Ranking nanobody variants against a Bacteroidota nucleotidyltransferase domain protein

The binder covers a helix and a neighboring strand on its target, a polymerase beta nucleotidyltransferase domain-containing protein from Bacteroidota. This surface combines a tryptophan and several aliphatic side chains with acidic residues and lysines.

Target sequence: MQPDLNKLLDLEKLIPLLENHQVNKAYLFGSILNENFDSNTSDFDFLVEIDEADPLVKGELLISLWDKLESLTNRKVDLLTPESLTNPILKKSIDANKMKIYDRSGAEVFD

Starting nanobody: QVQLVESGGALVQPGGSLRLSCAASGFTSSGYIIRWYRQAPGKEREWVAGILSSNGETSYEDSVEGRFTISRDDARNTVYLQMNSLKPEDTAVYYCAAARLENFAVRKRYWGQGTQVTVSS

Modelled complex:
């Protein structure tokens, strides 16, 4: 059984939120992508690339984005960046199993 | 170690006011947010209000907006929730929680023990 993203995430609100936080690419990973997902209780796990070189400004964007994602989803949200993935086993697992949900380049991703 | 201590919960009549406090300690950097949550008997814990450390931006759940105000005293590391026009539906244990940026990720939360607010005639 595969969850319907439109039922779990309001994509019309999500995309402008990502744009307003300088997000270049965003992905979902973790339990939402597999048969262990519980639509009532499971957390959301996001991986985001933020186009900002100043670490103080990037940190402010991350905290603000996290707050708004928790409000949008009404769930516990874990928000990671590529810089945060220092464990190579975890990094491989995420990279192999993540699903892209946003790309600022404007290219449509068609199935 | 991060610690959060709530205070100010009490019994009040409908229409009354209370101010809750959340004293925070153990934070060594900026880049955190304090959120108030509440849990009524038999219900799930729900978000109420939040305030960002970096710029003081506030946000509120729809049912409390206009009645509740979150604020902070940076010198004392304390966040307040001023609750006005209280209704019986506001009866709950109120919790403060903190999330912080660590190594360019936000995933760790810290919780207080809660303070009881009861609104009844």
């Amino acid at each position: 059984m595969q969850p319907d993203l439109n039922k779990l995430l309001d994509l019309e609100k999500l995309i402008p939120l990502l744009e307003n936080h300088q997000v270049n690419k965003a992905y979902l990973f973790g339990s939402i992508l597999n048969e262990n997902f519980d639509s009532n209780t499971s957390d959301f796990d996001f991986l985001v690339e933020i186009d900002e070189a100043d670490p103080l400004v990037k940190g402010e964007l991350l905290i603000s984005l996290w707050d708004k994602l928790e409000s949008l989803t009404n769930r516990k949200v874990d928000l990671l960046t590529p810089e945060s993935l220092t464990n190579p086993i975890l990094k491989k697992s995420i990279d192999a199993n993540k699903m892209k949900i946003y790309d600022r380049s404007g290219a449509e991703v068609f199935d | 170690q991060v610690q959060l201590v709530e205070s100010g919960g009490a019994l009040v009549q409908p229409g009354g006011s209370l101010r809750l406090s959340c004293a925070a300690s153990g934070f060594t950097s900026s880049g955190y947010i304090i959120r108030w949550y509440r849990q009524a008997p038999g219900k799930e814990r729900e978000w109420v209000a939040g305030i960002l450390s970096s710029n003081g931006e506030t946000s509120y759940e729809d049912s409390v907006e206009g009645r509740f105000t979150i604020s902070r005293d940076d010198a004392r590391n304390t966040v307040y929730l001023q609750m006005n026009s209280l209704k019986p539906e506001d009866t709950a244990v109120y919790y403060c929680a903190a999330a912080r940026l660590e190594n360019f990720a936000v995933r760790k939360r810290y919780w207080g023990q809660g303070t009881q607010v009861t609104v009844s005639s």

None of these binders has been made or assayed, so structures and outcomes alike are predictions. Each step edits the template, meaning the best binder so far. Numbering runs sequentially along each chain and follows no antibody scheme.

1. I33L changes a CDR1 residue lying against target I63, W66 and D67, and R107L changes a CDR3 residue touching target D78. The complex bearing both edits is likely far looser than the template's. No reliable binding geometry emerges, and the effects of the two edits cannot be separated.

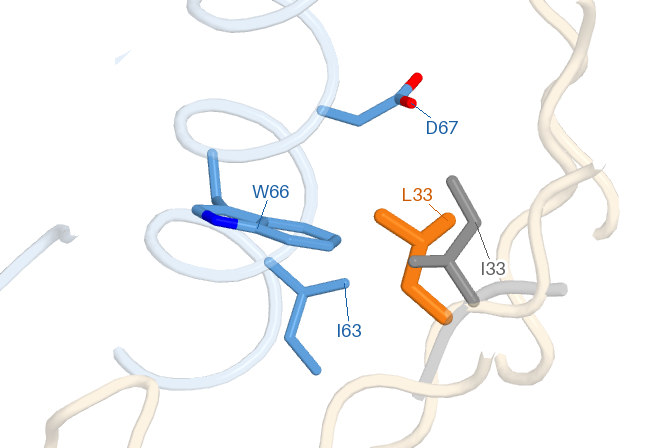
I33L beside target I63, W66 and D67, with the old side chain gray, the new one orange and target residues blue. Each close-up shows one of several predicted models, with close polar atoms joined by dashes; a bond that most other predictions lack is treated as absent in the text.

2. R109E reverses the charge of a CDR3 arginine that forms a salt bridge with target E70 and lies against the like-charged K76. Due to this edit, the predicted interaction is undermined. The new contacts are uncertain, but E70 may repel the glutamate.

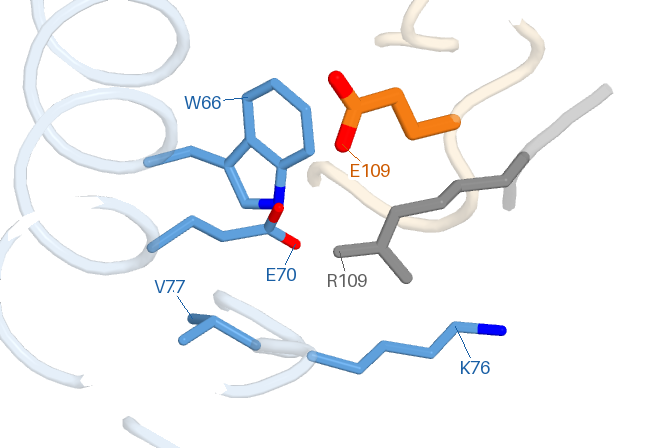
R109E with target W66, E70, K76 and V77.

3. R35L replaces a CDR1 arginine that rests on target W66, forms salt bridges with D67 and E70, and hydrogen-bonds to S71. The variant is expected to engage the target far less strongly than the template does. It cannot be placed reliably, plausibly because leucine offers nothing to the two acids.

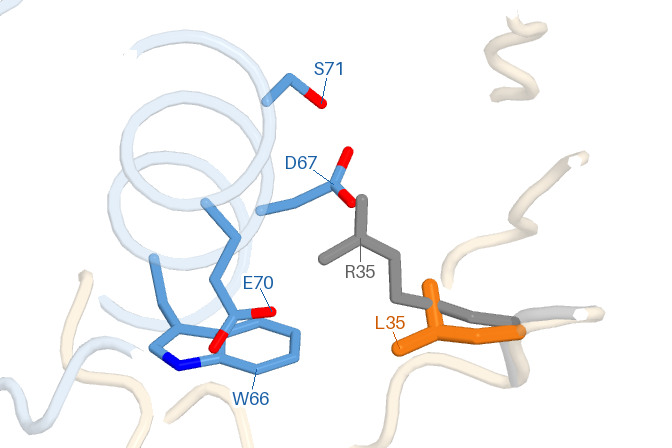
R35L laid onto the template's pose, with target W66, D67, E70 and S71.

4. N103Y enlarges a CDR3 residue that only grazes target E83, S84 and T86. The resulting complex is likely looser than with the template. Its arrangement is uncertain, and the sparse original contacts do not explain the loss.

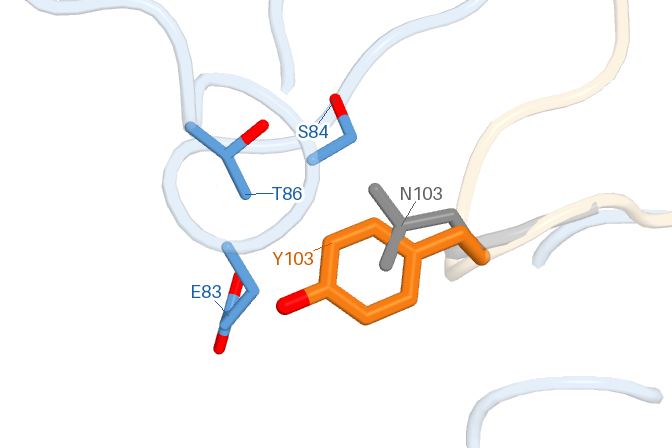
N103Y near target E83, S84 and T86.

5. F104E replaces a CDR3 ring touching target P55, K58, L62, T81 and E83, while R109Y replaces the arginine paired with target E70. Together they greatly undermine the modelled interaction. No dependable structure results, and either the buried charge at 104 or the rigid ring at 109 could contribute.

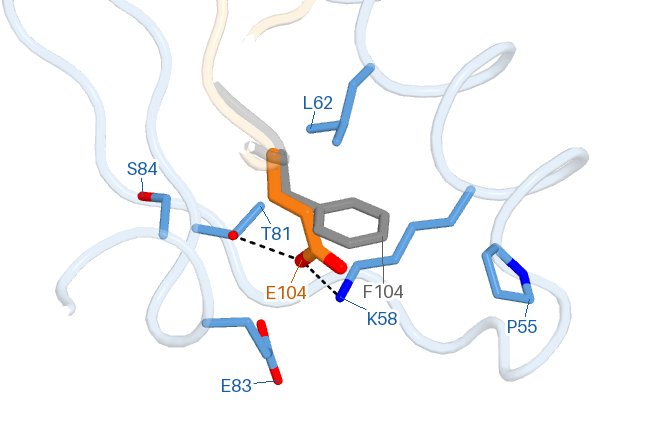
F104E with target P55, K58, L62, T81, E83 and S84.

6. R35D changes the arginine that bridges target D67 and E70, and A105E changes a CDR3 alanine resting on target L80. This variant is predicted to engage far less strongly than the template. Its contacts are unresolved, though an acid facing two acids and a charge beside a leucine both look unfavorable.

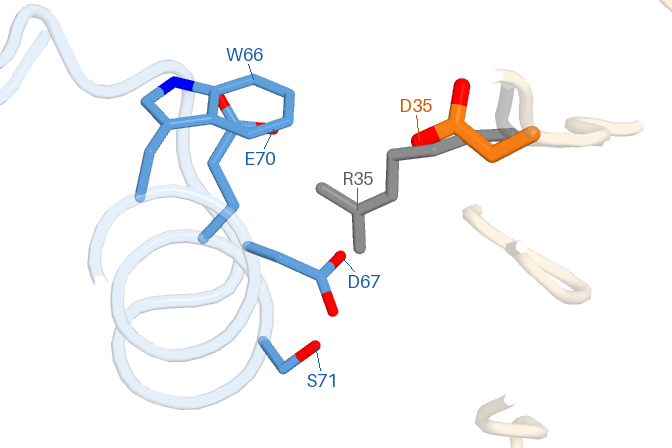
R35D overlaid on the template's pose, with target W66, D67, E70 and S71.

7. F104E now comes alone, removing the ring that lies among target P55, K58, L62, T81 and E83. The complex is likely looser than with the template. The glutamate keeps the backbone hydrogen bond to T81 and gains a salt bridge to K58, but this apparently cannot offset lost nonpolar packing and the like charge of E83. The larger loss in step 5 suggests that R109Y adds its own cost there.

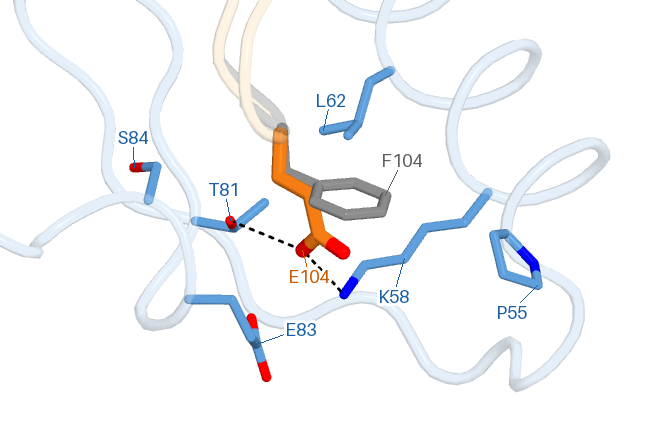
F104E among target P55, K58, L62, T81, E83 and S84.

8. A99I enlarges a CDR3 alanine that sits on target W66, and N103Y again alters the residue skirting target E83, S84 and T86. Due to the pair, the computed interaction is severely weakened, with no trustworthy placement. Since N103Y alone costs less, isoleucine may crowd W66.

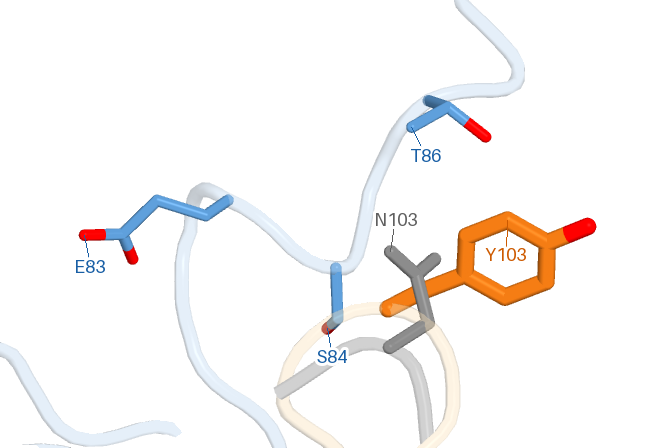
N103Y beside target E83, S84 and T86.

9. R35H changes the partner of target D67 and E70. V106K changes a CDR3 valine that contacts target L62, I63 and W66 and shares a backbone hydrogen bond with L79. The variant is expected to engage much less strongly than the template. Its geometry is unclear, but histidine is short and mostly neutral, and lysine would bring charge into a nonpolar patch.

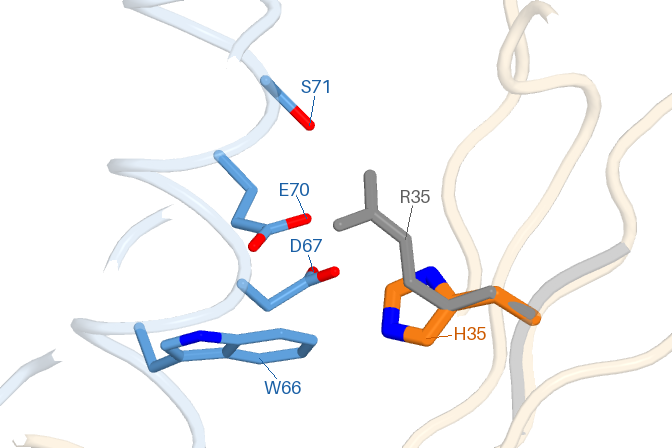
R35H laid onto the template's pose, with target W66, D67, E70 and S71.

10. I33A trims the isoleucine lying against target I63, W66 and D67. The complex bearing this edit is likely tighter, and the variant becomes the template. Alanine still touches I63 and W66. Binder L52 gains contact with target D67 and binder R109 with W66, while binder L52 and L101 lose I63. A smaller side chain may let its neighbors settle better against the helix.

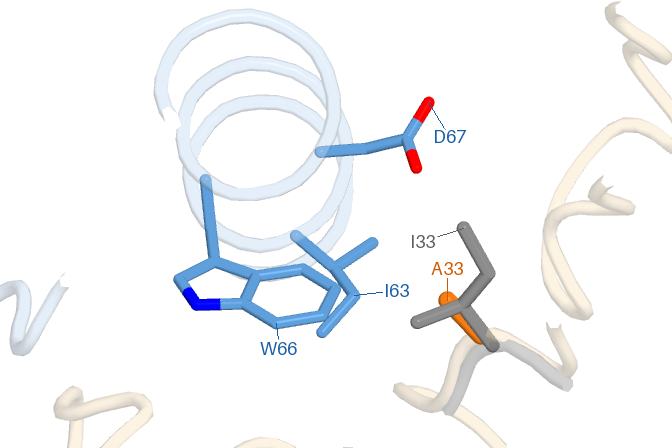
I33A with target I63, W66 and D67.

11. R109S shortens the arginine that now lies against target W66 and K76 and pairs with E70. Due to this edit, the predicted interaction is weakened. Serine scarcely reaches W66, so lost coverage of the tryptophan may matter, although the salt bridge disappears too.

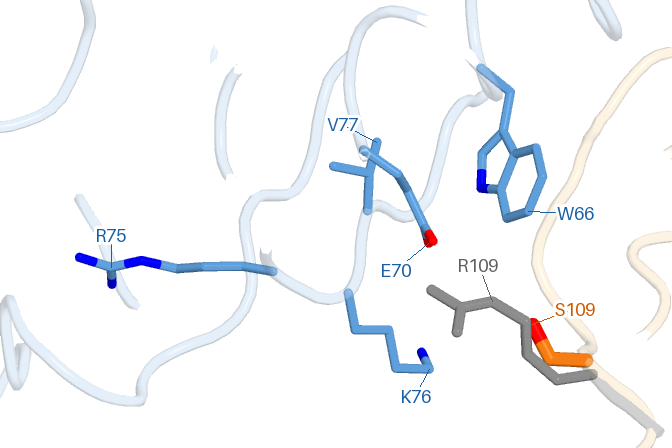
R109S with target W66, E70, R75, K76 and V77.

12. L52F enlarges a CDR2 residue touching target S64 and D67, and A105L enlarges the alanine on target L80. The variant is modelled to engage far less strongly than the template. The binder shifts, with F52 meeting target E60, L61 and S64, and L105 meeting target S84. Binder R35 leaves target W66, binder S54 leaves E60, and binder E57 loses its salt bridge to K68. Added bulk at either site probably forces the move.

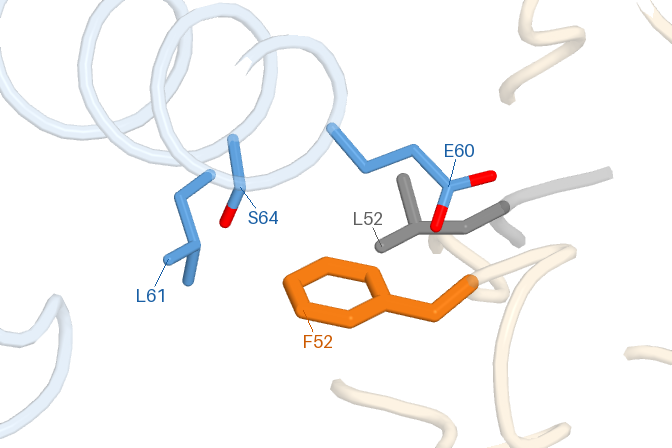
L52F with target E60, L61 and S64, the old binder laid onto the new pose.

13. N103L changes the asparagine at the fringe of target E83, S84 and T86, and V106I extends the valine on target I63 and W66. The complex is likely looser than with the template. L103 only brushes S84, and I106 keeps the valine's contacts, including the backbone bond to target L79. Target I63 trades binder A33 for L101. These small changes do not readily explain the result.

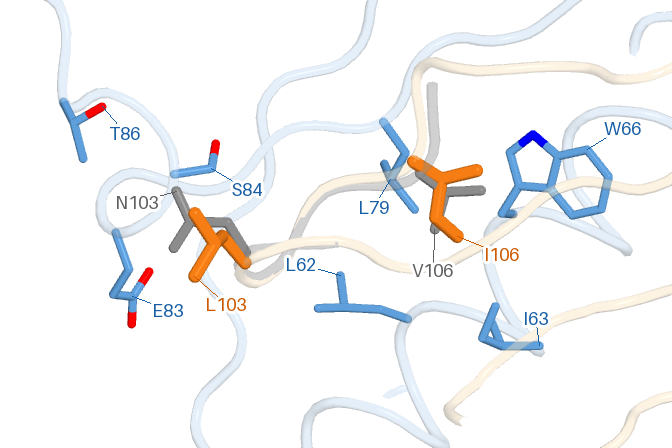
V106I and N103L with target L62, I63, W66, L79, E83, S84 and T86.

14. L101V shortens a CDR3 leucine on target G59 and L62, and R109L replaces the arginine contacting target W66, E70 and K76. Due to these edits, the predicted interaction is reinforced, and both join I33A in the template. V101 keeps G59 and L62 and adds target I63, while L109 touches only W66 and binder F104 loses L62. Nonpolar packing on the helix apparently makes this salt bridge to E70 dispensable, though neither edit can be credited alone.

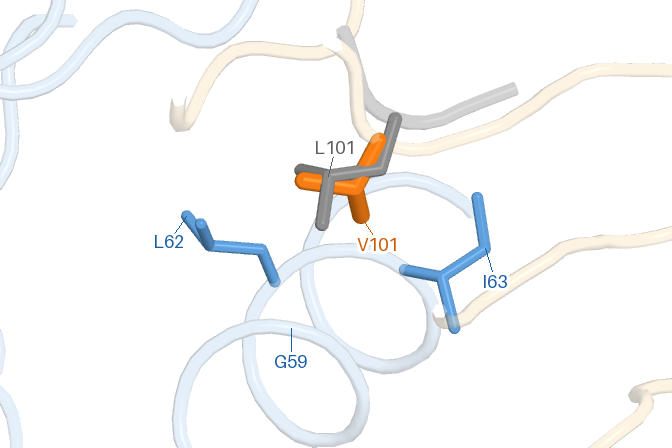
L101V with target G59, L62 and I63.

15. V106F puts a ring in place of the valine that touches target I63 and W66 and bonds to the L79 backbone. The variant is expected to engage far less strongly than the template. No convincing arrangement is found, perhaps because the ring cannot fit while the two backbones stay paired.

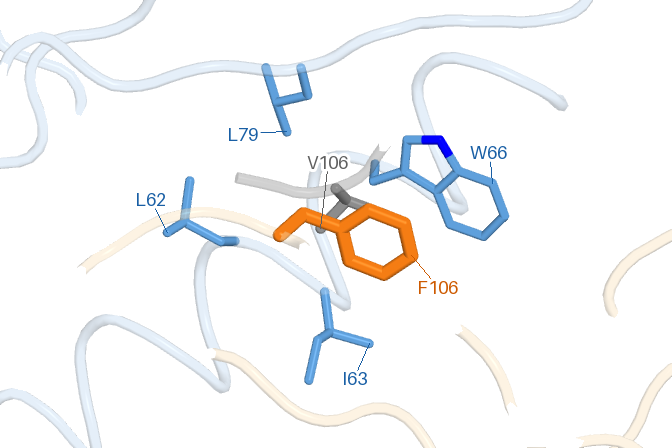
V106F with target L62, I63, W66 and L79.

16. G31K adds a side chain to a CDR1 glycine just within reach of target G59 and I63, and R107L replaces the arginine now resting on target L80. The complex is likely much looser than with the template, and its contacts are uncertain. R107L also features in the loss at step 1, which makes it suspect, but it is never tried alone.

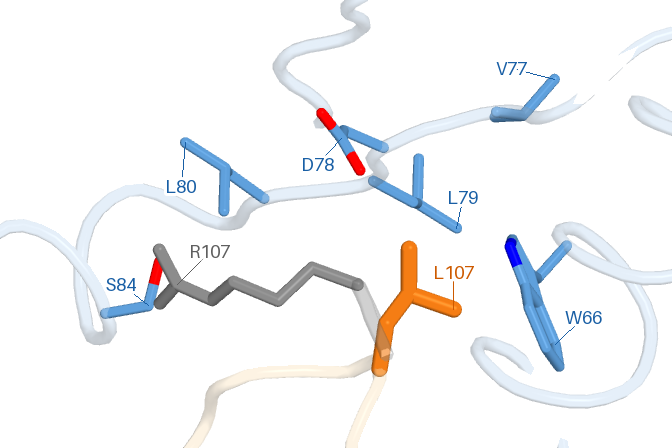
R107L with target W66, V77, D78, L79, L80 and S84.

The best design of the series carries I33A, L101V and R109L. It ranks far above the start in predicted binding, and its interface is modelled with confidence.

Final sequence: QVQLVESGGALVQPGGSLRLSCAASGFTSSGYAIRWYRQAPGKEREWVAGILSSNGETSYEDSVEGRFTISRDDARNTVYLQMNSLKPEDTAVYYCAAARVENFAVRKLYWGQGTQVTVSS

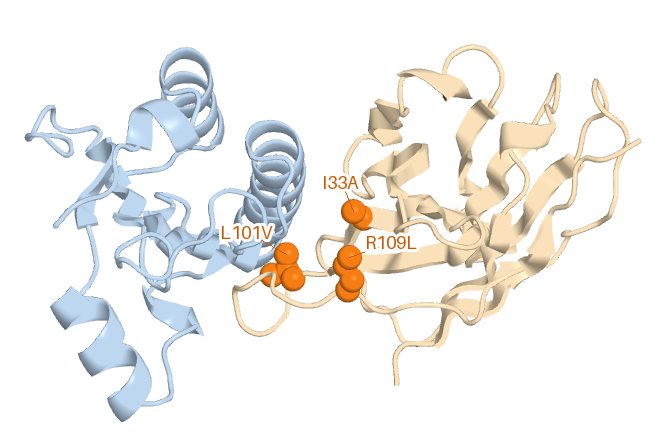
The whole final complex, with the target pale blue, the binder pale orange and the side chains that differ from the start as orange spheres.

Against this target, the predictions favor compact nonpolar side chains over the helix face around I63 and W66, supplied by binder A33, A99, V101, V106 and L109. They favor arginine at binder position 35, facing target D67 and E70, and phenylalanine over glutamate at 104, beside target P55 and K58. Backbone hydrogen bonds tie binder F104 and V106 to target T81 and L79. The best design also keeps binder L52 on the helix, binder E57 paired with target K68, and binder A105 and R107 on target L80.

In the binder, the predictions disfavor losing R35, placing an acid at 104 or 109, shrinking 109 to serine, and adding an aromatic ring at 103 or 106. Extra bulk at 52, 99 or 105 and leucine at 107 also look unfavorable, although that evidence comes only from paired edits.